# Designing a nanobody against a cupin barrel protein

Our target is a Cupin 2 conserved barrel domain-containing protein from leotiomyceta.

Target sequence: MSQDEAERKVREWGFNSVFTWTDRPNAHYPPHTHAGLTTHLILQGSLTLTYPDDEEPTKLVCGPGFRLDVDAHRRHEVWIGESGCTYVIGE

Starting nanobody, numbered sequentially along the chain: QVQLQESGGGLVQAGGSLRLSCVASGRTLSDFPMVWFRQAPGKERKFVAAIKDDLTSYAESVKGRFTISRDNAKNTVHLQMNSLKPEDTAVYYCHSMLLFSSEGYWGKGTQVTVSS

Modelled complex:
Amino acid sequence: MSQDEAERKVREWGFNSVFTWTDRPNAHYPPHTHAGLTTHLILQGSLTLTYPDDEEPTKLVCGPGFRLDVDAHRRHEVWIGESGCTYVIGE
Amino acid sequence: QVQLQESGGGLVQAGGSLRLSCVASGRTLSDFPMVWFRQAPGKERKFVAAIKDDLTSYAESVKGRFTISRDNAKNTVHLQMNSLKPEDTAVYYCHSMLLFSSEGYWGKGTQVTVSS
């Protein structure tokens, strides 16, 4: 899936502010929360998501083609994979 | 409450330059990605440029002409726009967001008009 196709798809899902971003390998987003919904469509590489406030937190590995929506107010933490991660962001 | 304020827009002839600024209050900009979007009348809002830490990204239509930068001491993000074209005419918005989540805040926009 090309970047242009992916961005169009995210807009079709109803997100009006859309762009593509690439994180460096092993980048880390510490635990945090947010008030609104965002979507992430993975194009290349991978990331890992956890919800640390779950009773038995597990890791969700997200690779190319995966749509990750993070629930509002649910505390979460993200690690970027060893090869980096390219994803389309929509909000 | 977080507030974003754009400035630096105006009327300029094609080939000219403008420098936009976005000043934040209530949030330290160095902790968040900052994004410029633009919207022409009757068109969708379009990505222009983003900055996070030392990383930048640009829309293909502005690469080589626009430069995004950040002045953390002044809590300000800039967009230097060179070699302006009539197609760059739009309201330019700065946007503060947290990746993988959004307590996203938008400025009210600054008009850029490029005449031929």

Every structure here is a computer model, and every effect on binding is predicted from those models rather than measured.

## The CDR loops and the target's aromatic surface

We begin with L99I in the nanobody's CDR3, where the leucine rests against the target's Y29. Predicted affinity is essentially unchanged. Isoleucine reaches the same ring, so this contact seems indifferent to where the side chain branches. The starting design remains our template, the best design so far, on which each round builds.

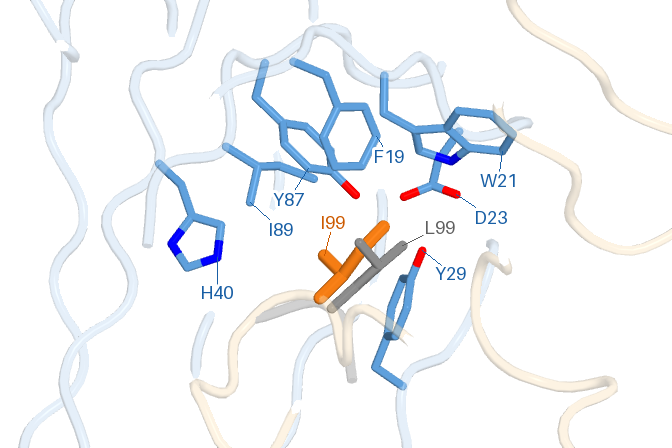
L99I near target Y29, W21 and H40, with the old side chain gray, the new one orange and target residues blue. In every panel, a dashed line is a polar contact in that particular model; the text goes by what most predictions agree on, which may be fewer bonds.

Round 2 makes the same swap in CDR2 with L55I, at a leucine lying against the target's W21 and R24. Again, predicted affinity holds steady. Isoleucine keeps both partners, and nanobody P33 picks up a contact with target Y29, to no evident benefit. We keep leucine.

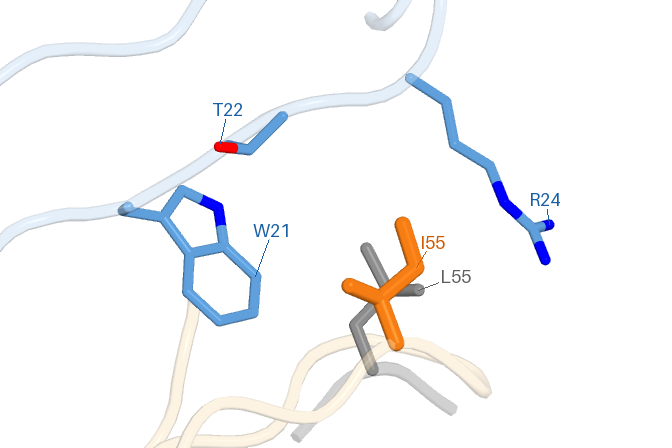
L55I beside target W21, T22 and R24.

Round 3 is G104P, at a CDR3 glycine with no lasting contact with the target. Predicted affinity neither rises nor falls appreciably. Proline only grazes the target's E91. The loop apparently tolerates a stiffer backbone here, but the mutation is not carried forward.

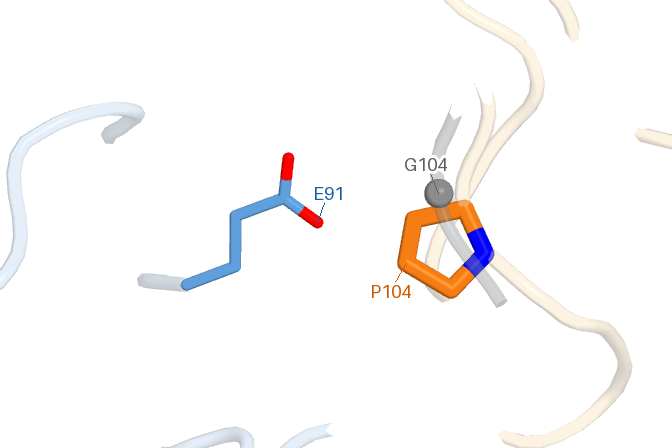
G104P and target E91.

Round 4 pairs two CDR3 mutations, L98N and S102G. The leucine brushes the target's H32 and T33, and the serine brushes its H34 and A35. Predicted affinity increases sharply, and this design becomes the template.

The new side-chain contacts hardly explain it: N98 only skims target H32, and G102 skims T38 and E91. But the backbone of nanobody L99 now makes a hydrogen bond to target H40. Glycine and asparagine both allow backbone angles that other residues find awkward, so the loop may be settling into a better shape. We cannot credit either mutation alone.

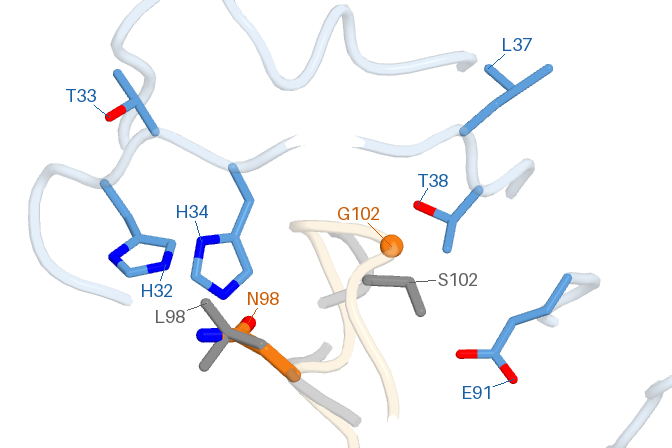
L98N and S102G near target H32, T33, H34, T38 and E91.

Round 5 brings F100T. This CDR3 phenylalanine sits in a pocket lined by the target's Y29, H40, L47, V78 and Y87, with its backbone hydrogen bonded to H76. Predicted affinity decreases. Threonine finds no stable partner, and the nanobody moves on the target, gaining contacts along the strand from V18 to T20 while losing others, including a hydrogen bond from its R45 backbone to target R11. A small polar side chain is probably a poor substitute for the ring, so F100 stays.

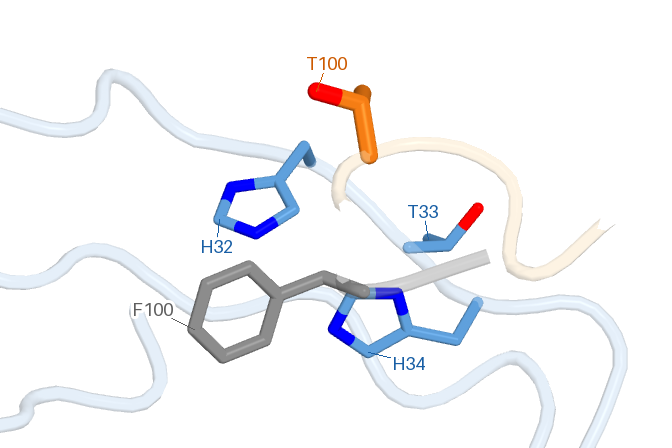
F100T near target H32, T33 and H34, with the old nanobody laid onto the new pose.

In round 6, CDR2 receives I51V and D54L. I51 makes only glancing contact with target W21, while D54 forms a salt bridge with target R24. The pair lowers predicted affinity and is dropped. Valine grazes W21 much as isoleucine did, but L54 has no partner. Nanobody S101 gains a contact with target H32, and the R45 hydrogen bond disappears. The missing salt bridge is the natural suspect, though the two mutations are not separated.

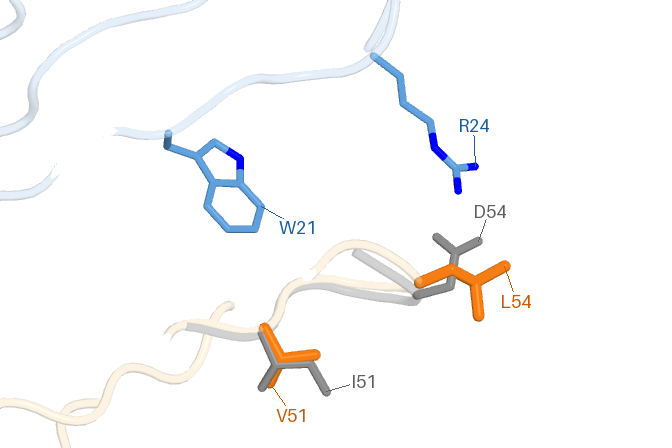
I51V and D54L with target W21 and R24.

Round 7 returns to the phenylalanine in the target's Y29 and Y87 pocket, with F100L. We see a decrease in predicted affinity. Yet leucine reaches the same pocket residues and keeps the backbone bond to target H76, so the contacts alone don't explain the loss. Perhaps a flat ring suits these aromatic neighbours better than an aliphatic chain.

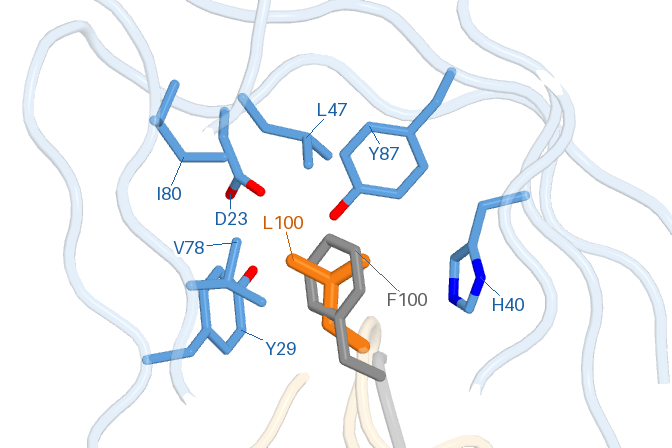
F100L among target Y29, H40, L47, V78 and Y87.

Round 8 replaces that same ring with F100I. Predicted affinity decreases steeply. Isoleucine touches the target's H40, V78 and Y87 but misses Y29 and L47, and its backbone bonds to H40 instead of H76. The nanobody's R45 bond is lost too. Branching next to the backbone may make the fit harder still; hydrophobicity alone does not seem enough. The template keeps F100.

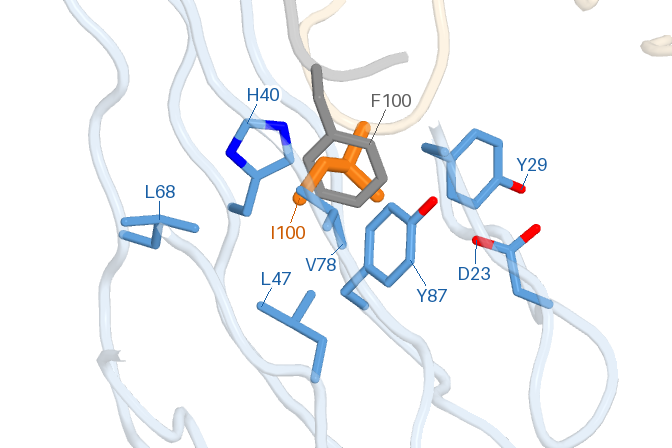
F100I among target Y29, H40, L47, V78 and Y87.

## Along the target's strands

Round 9 moves to CDR1 with P33I. The proline has no consistent contact with the target. Here predicted affinity increases, and I33 joins N98 and G102 in the template.

Isoleucine lies against the target's F19 and W21, and nanobody S101 gains a contact with target H32. Side chains along a strand alternate in direction, so F19 and W21 share one face and form a hydrophobic patch. The likely gain comes from covering more of it.

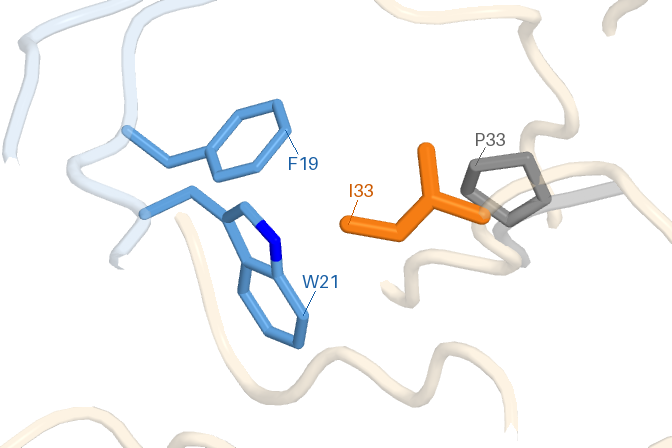
P33I beside target F19 and W21.

Round 10 tries G104S, at the CDR3 glycine that still has no regular partner. There is no real change in predicted affinity. Serine does form a hydrogen bond with target E91, and the nanobody's S101 backbone forms one with target H32. Polar groups give up bonds to water when they pair, which may be why these additions bring so little. Glycine stays.

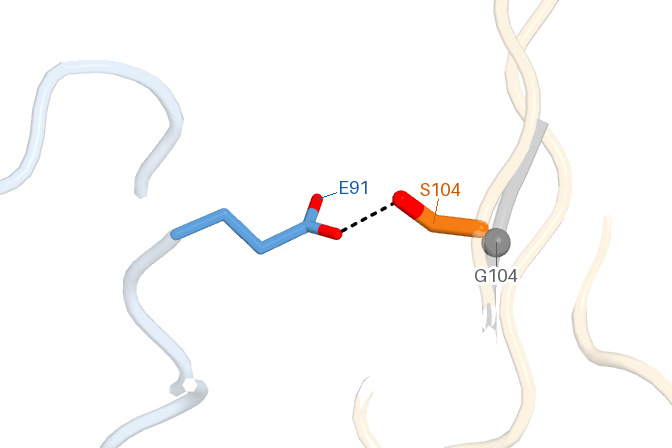
G104S and target E91.

Round 11 is F100Y, adding a hydroxyl to the ring that occupies the pocket of target Y29, H40, L47, V78 and Y87. Predicted affinity stays about level, and the template stands.

The structure changes a good deal, however. Of those pocket residues, tyrosine keeps only Y29. The nanobody repositions, with its K46 meeting target R11 and its F47 and S57 meeting T20, while its H95 loses target E91 and its K52 loses Y29. So an aromatic ring at position 100 seems to matter more than filling that particular pocket, although the contacts gained elsewhere may be compensating.

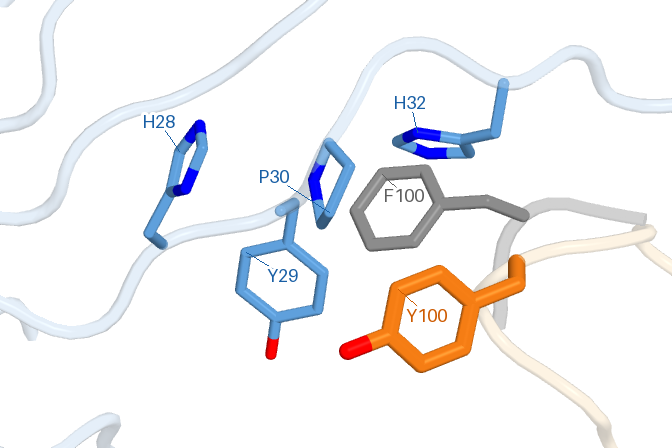
F100Y near target Y29, P30 and H32, with the old nanobody laid onto the new pose.

In round 12 the mutation is H95K. This histidine, at the base of CDR3, leans on the target's E91 and hydrogen bonds to it. Predicted affinity goes down, so we keep histidine. The contacts would suggest otherwise: lysine makes a salt bridge with E91 and a hydrogen bond to target S17, and the nanobody's G102 backbone bonds to target T38. Possibly, confining a flexible, charged side chain costs more than these bonds return.

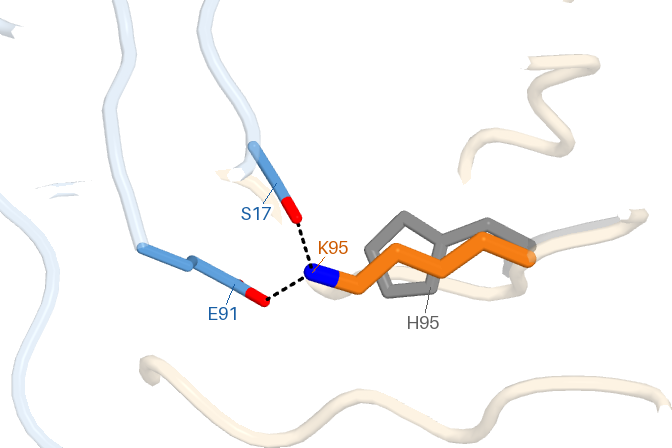
H95K with target S17 and E91.

Round 13 combines A50L and S57F, at two small CDR2 residues that both sit against target W21. The result is a large decrease in predicted affinity, and the pair is discarded. The model cannot place this nanobody reliably, so we have no new contacts to read. Crowding around the tryptophan is plausible, but either mutation could be responsible.

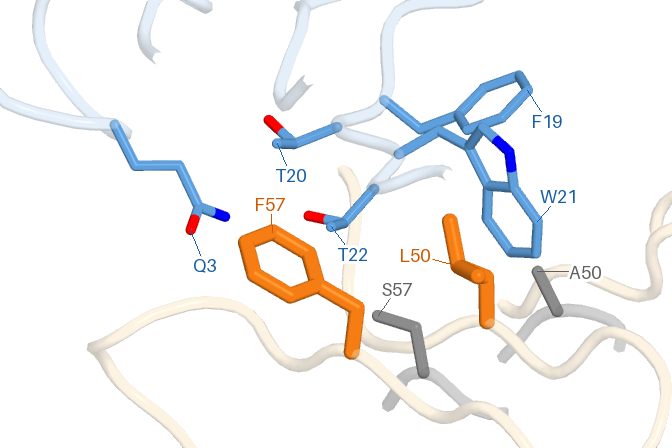
A50L and S57F near target F19, T20, W21 and T22.

Round 14 restores two starting residues with I33P and G102S. I33 covers the target's F19 and W21, while G102 lightly touches A35, G36 and T38. Predicted affinity decreases, leaving the template as it is. Proline again fails to engage the target, serine settles against target G36, and nanobody M97 loses target I89. Uncovering the aromatic patch would fit round 9, but the serine's share is unknown.

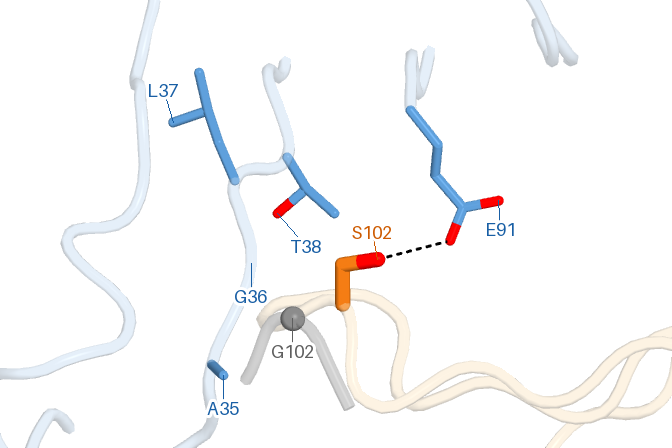
G102S near target A35, G36, T38 and E91.

Round 15 introduces K52Y and H95Y. The CDR2 lysine lies against the target's W21 and Y29, and the histidine bonds to E91. Together they leave predicted affinity about where it was, and neither is adopted.

Y52 retains only W21, while Y95 touches target S17 and still hydrogen bonds to E91. The nanobody sits differently, gaining contacts with target V18 and T20, while its M97 loses I89 and its L99 loses Y29 and H40. Gains and losses may simply cancel.

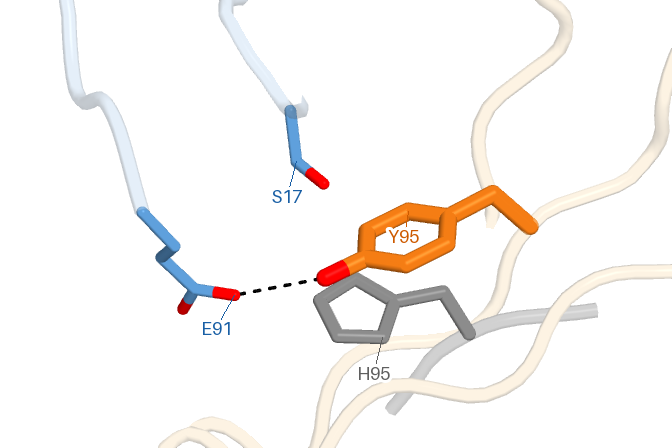
H95Y with target S17 and E91.

Round 16 is M97Y, at a CDR3 methionine that spans the target's F19, I89 and E91. This time predicted affinity increases, and Y97 enters the template.

Tyrosine has the same partners, but a broad, rigid ring may cover F19 and I89 better than a flexible methionine, with a polar tip suited to the neighbourhood of E91. The whole nanobody also adjusts. Its framework residues F37, K46 and F47 gain target V18, R11 and T20, respectively, while its K52 leaves Y29, its H95 rests less closely on E91 and its L99 loses the bond to H40. The benefit may therefore come partly from the new arrangement.

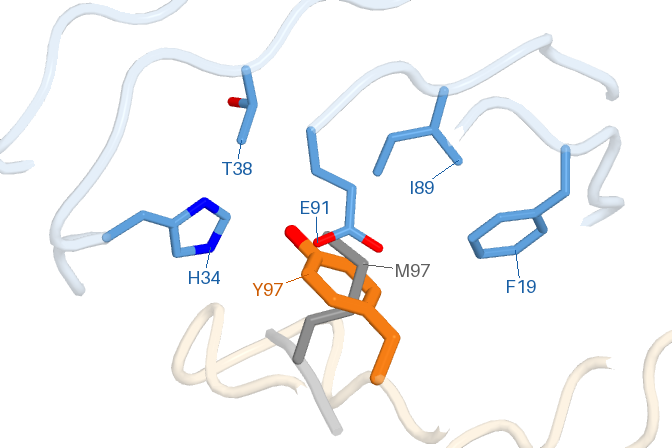
M97Y among target F19, H34, T38, I89 and E91.

## CDR3 and the stretch from target Y29 to H34

Round 17 makes L99Y. In the current template, this leucine touches target Y29 and its backbone bonds to target H34. A decrease in predicted affinity follows, and leucine stays. Tyrosine preserves both interactions, but the neighbouring F100 loses its own backbone bond to H34. Since isoleucine was tolerated in round 1, the larger ring may be pushing the loop out of position.

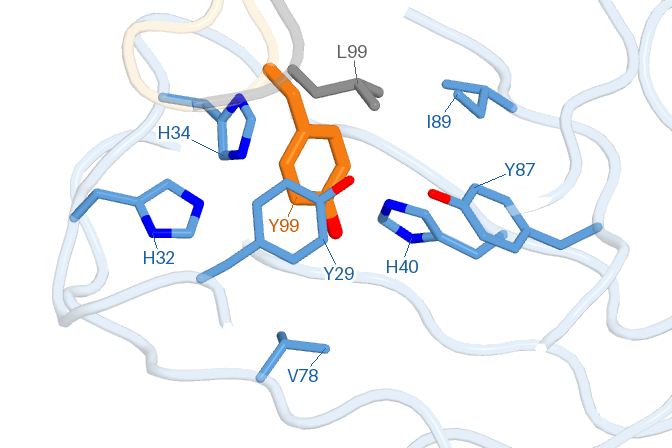
L99Y near target Y29, H32, H34 and H40.

Round 18 couples K52V with F100A. The lysine rests against target W21. The phenylalanine, now outside its earlier pocket, lies along the target's Y29, P30 and H32 and bonds through its backbone to H34. Predicted affinity decreases greatly, and the template is retained. Valine still meets W21, but alanine only skims Y29 and H32 and lacks the backbone bond. Losing the ring is the likelier cause, given the earlier rounds at position 100, though K52V may contribute.

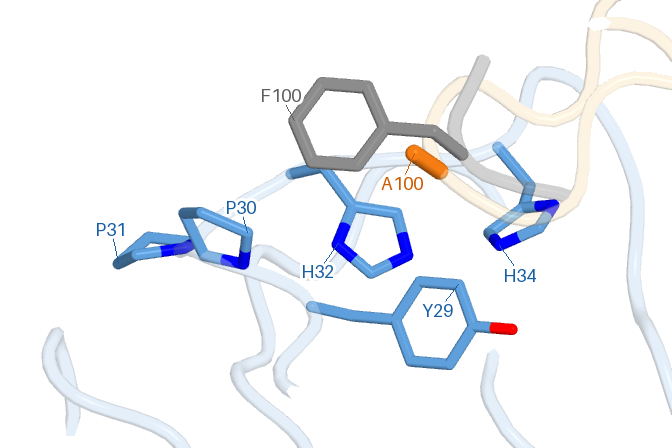
F100A near target Y29, P30, H32 and H34.

## What this target asks of a binder

The best design overall is the template from round 16, carrying P33I, M97Y, L98N and S102G. Its predicted affinity is far higher than that of the starting design, and its interface is modelled with confidence.

Final sequence: QVQLQESGGGLVQAGGSLRLSCVASGRTLSDFIMVWFRQAPGKERKFVAAIKDDLTSYAESVKGRFTISRDNAKNTVHLQMNSLKPEDTAVYYCHSYNLFSGEGYWGKGTQVTVSS

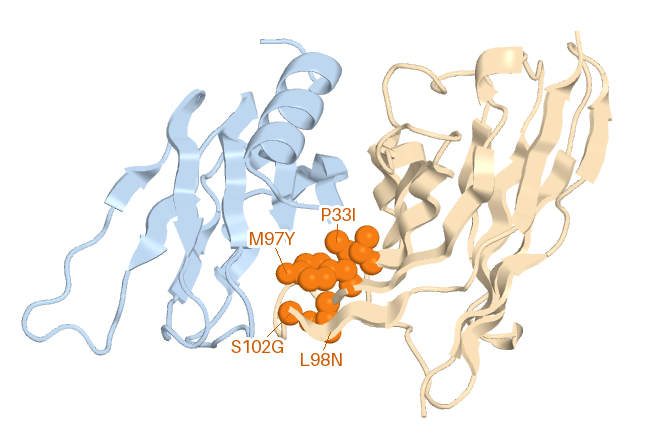
The final complex, with the target pale blue, the nanobody pale orange and the side chains that differ from the start as orange spheres.

The predictions favor thorough coverage of the target's F19 and W21. On the nanobody, that means a hydrophobic residue such as isoleucine at 33 and tyrosine at 97, which also reaches target I89 and E91. The nanobody's V35, F37 and F47 surround F19, while its A50, K52, L55 and S57 flank W21.

In CDR3, they favor an aromatic ring at 100 and a medium-sized aliphatic residue at 99, both against target Y29, with N98 and G102 kept as a pair. Among the polar contacts, they support keeping nanobody H95 at target E91 and, less certainly, D54 at target R24. The nanobody's E44 also forms a salt bridge with target R11, though no round tests it.

They disfavor small or aliphatic residues at nanobody position 100, tyrosine at 99, lysine at 95, and enlarging 50 and 57 together. An added hydrogen bond or salt bridge to target E91 brings no predicted gain by itself. The clearest predicted gains come from changing the residues at 98 and 102 together and from fitting nonpolar surface to the target's aromatic strand.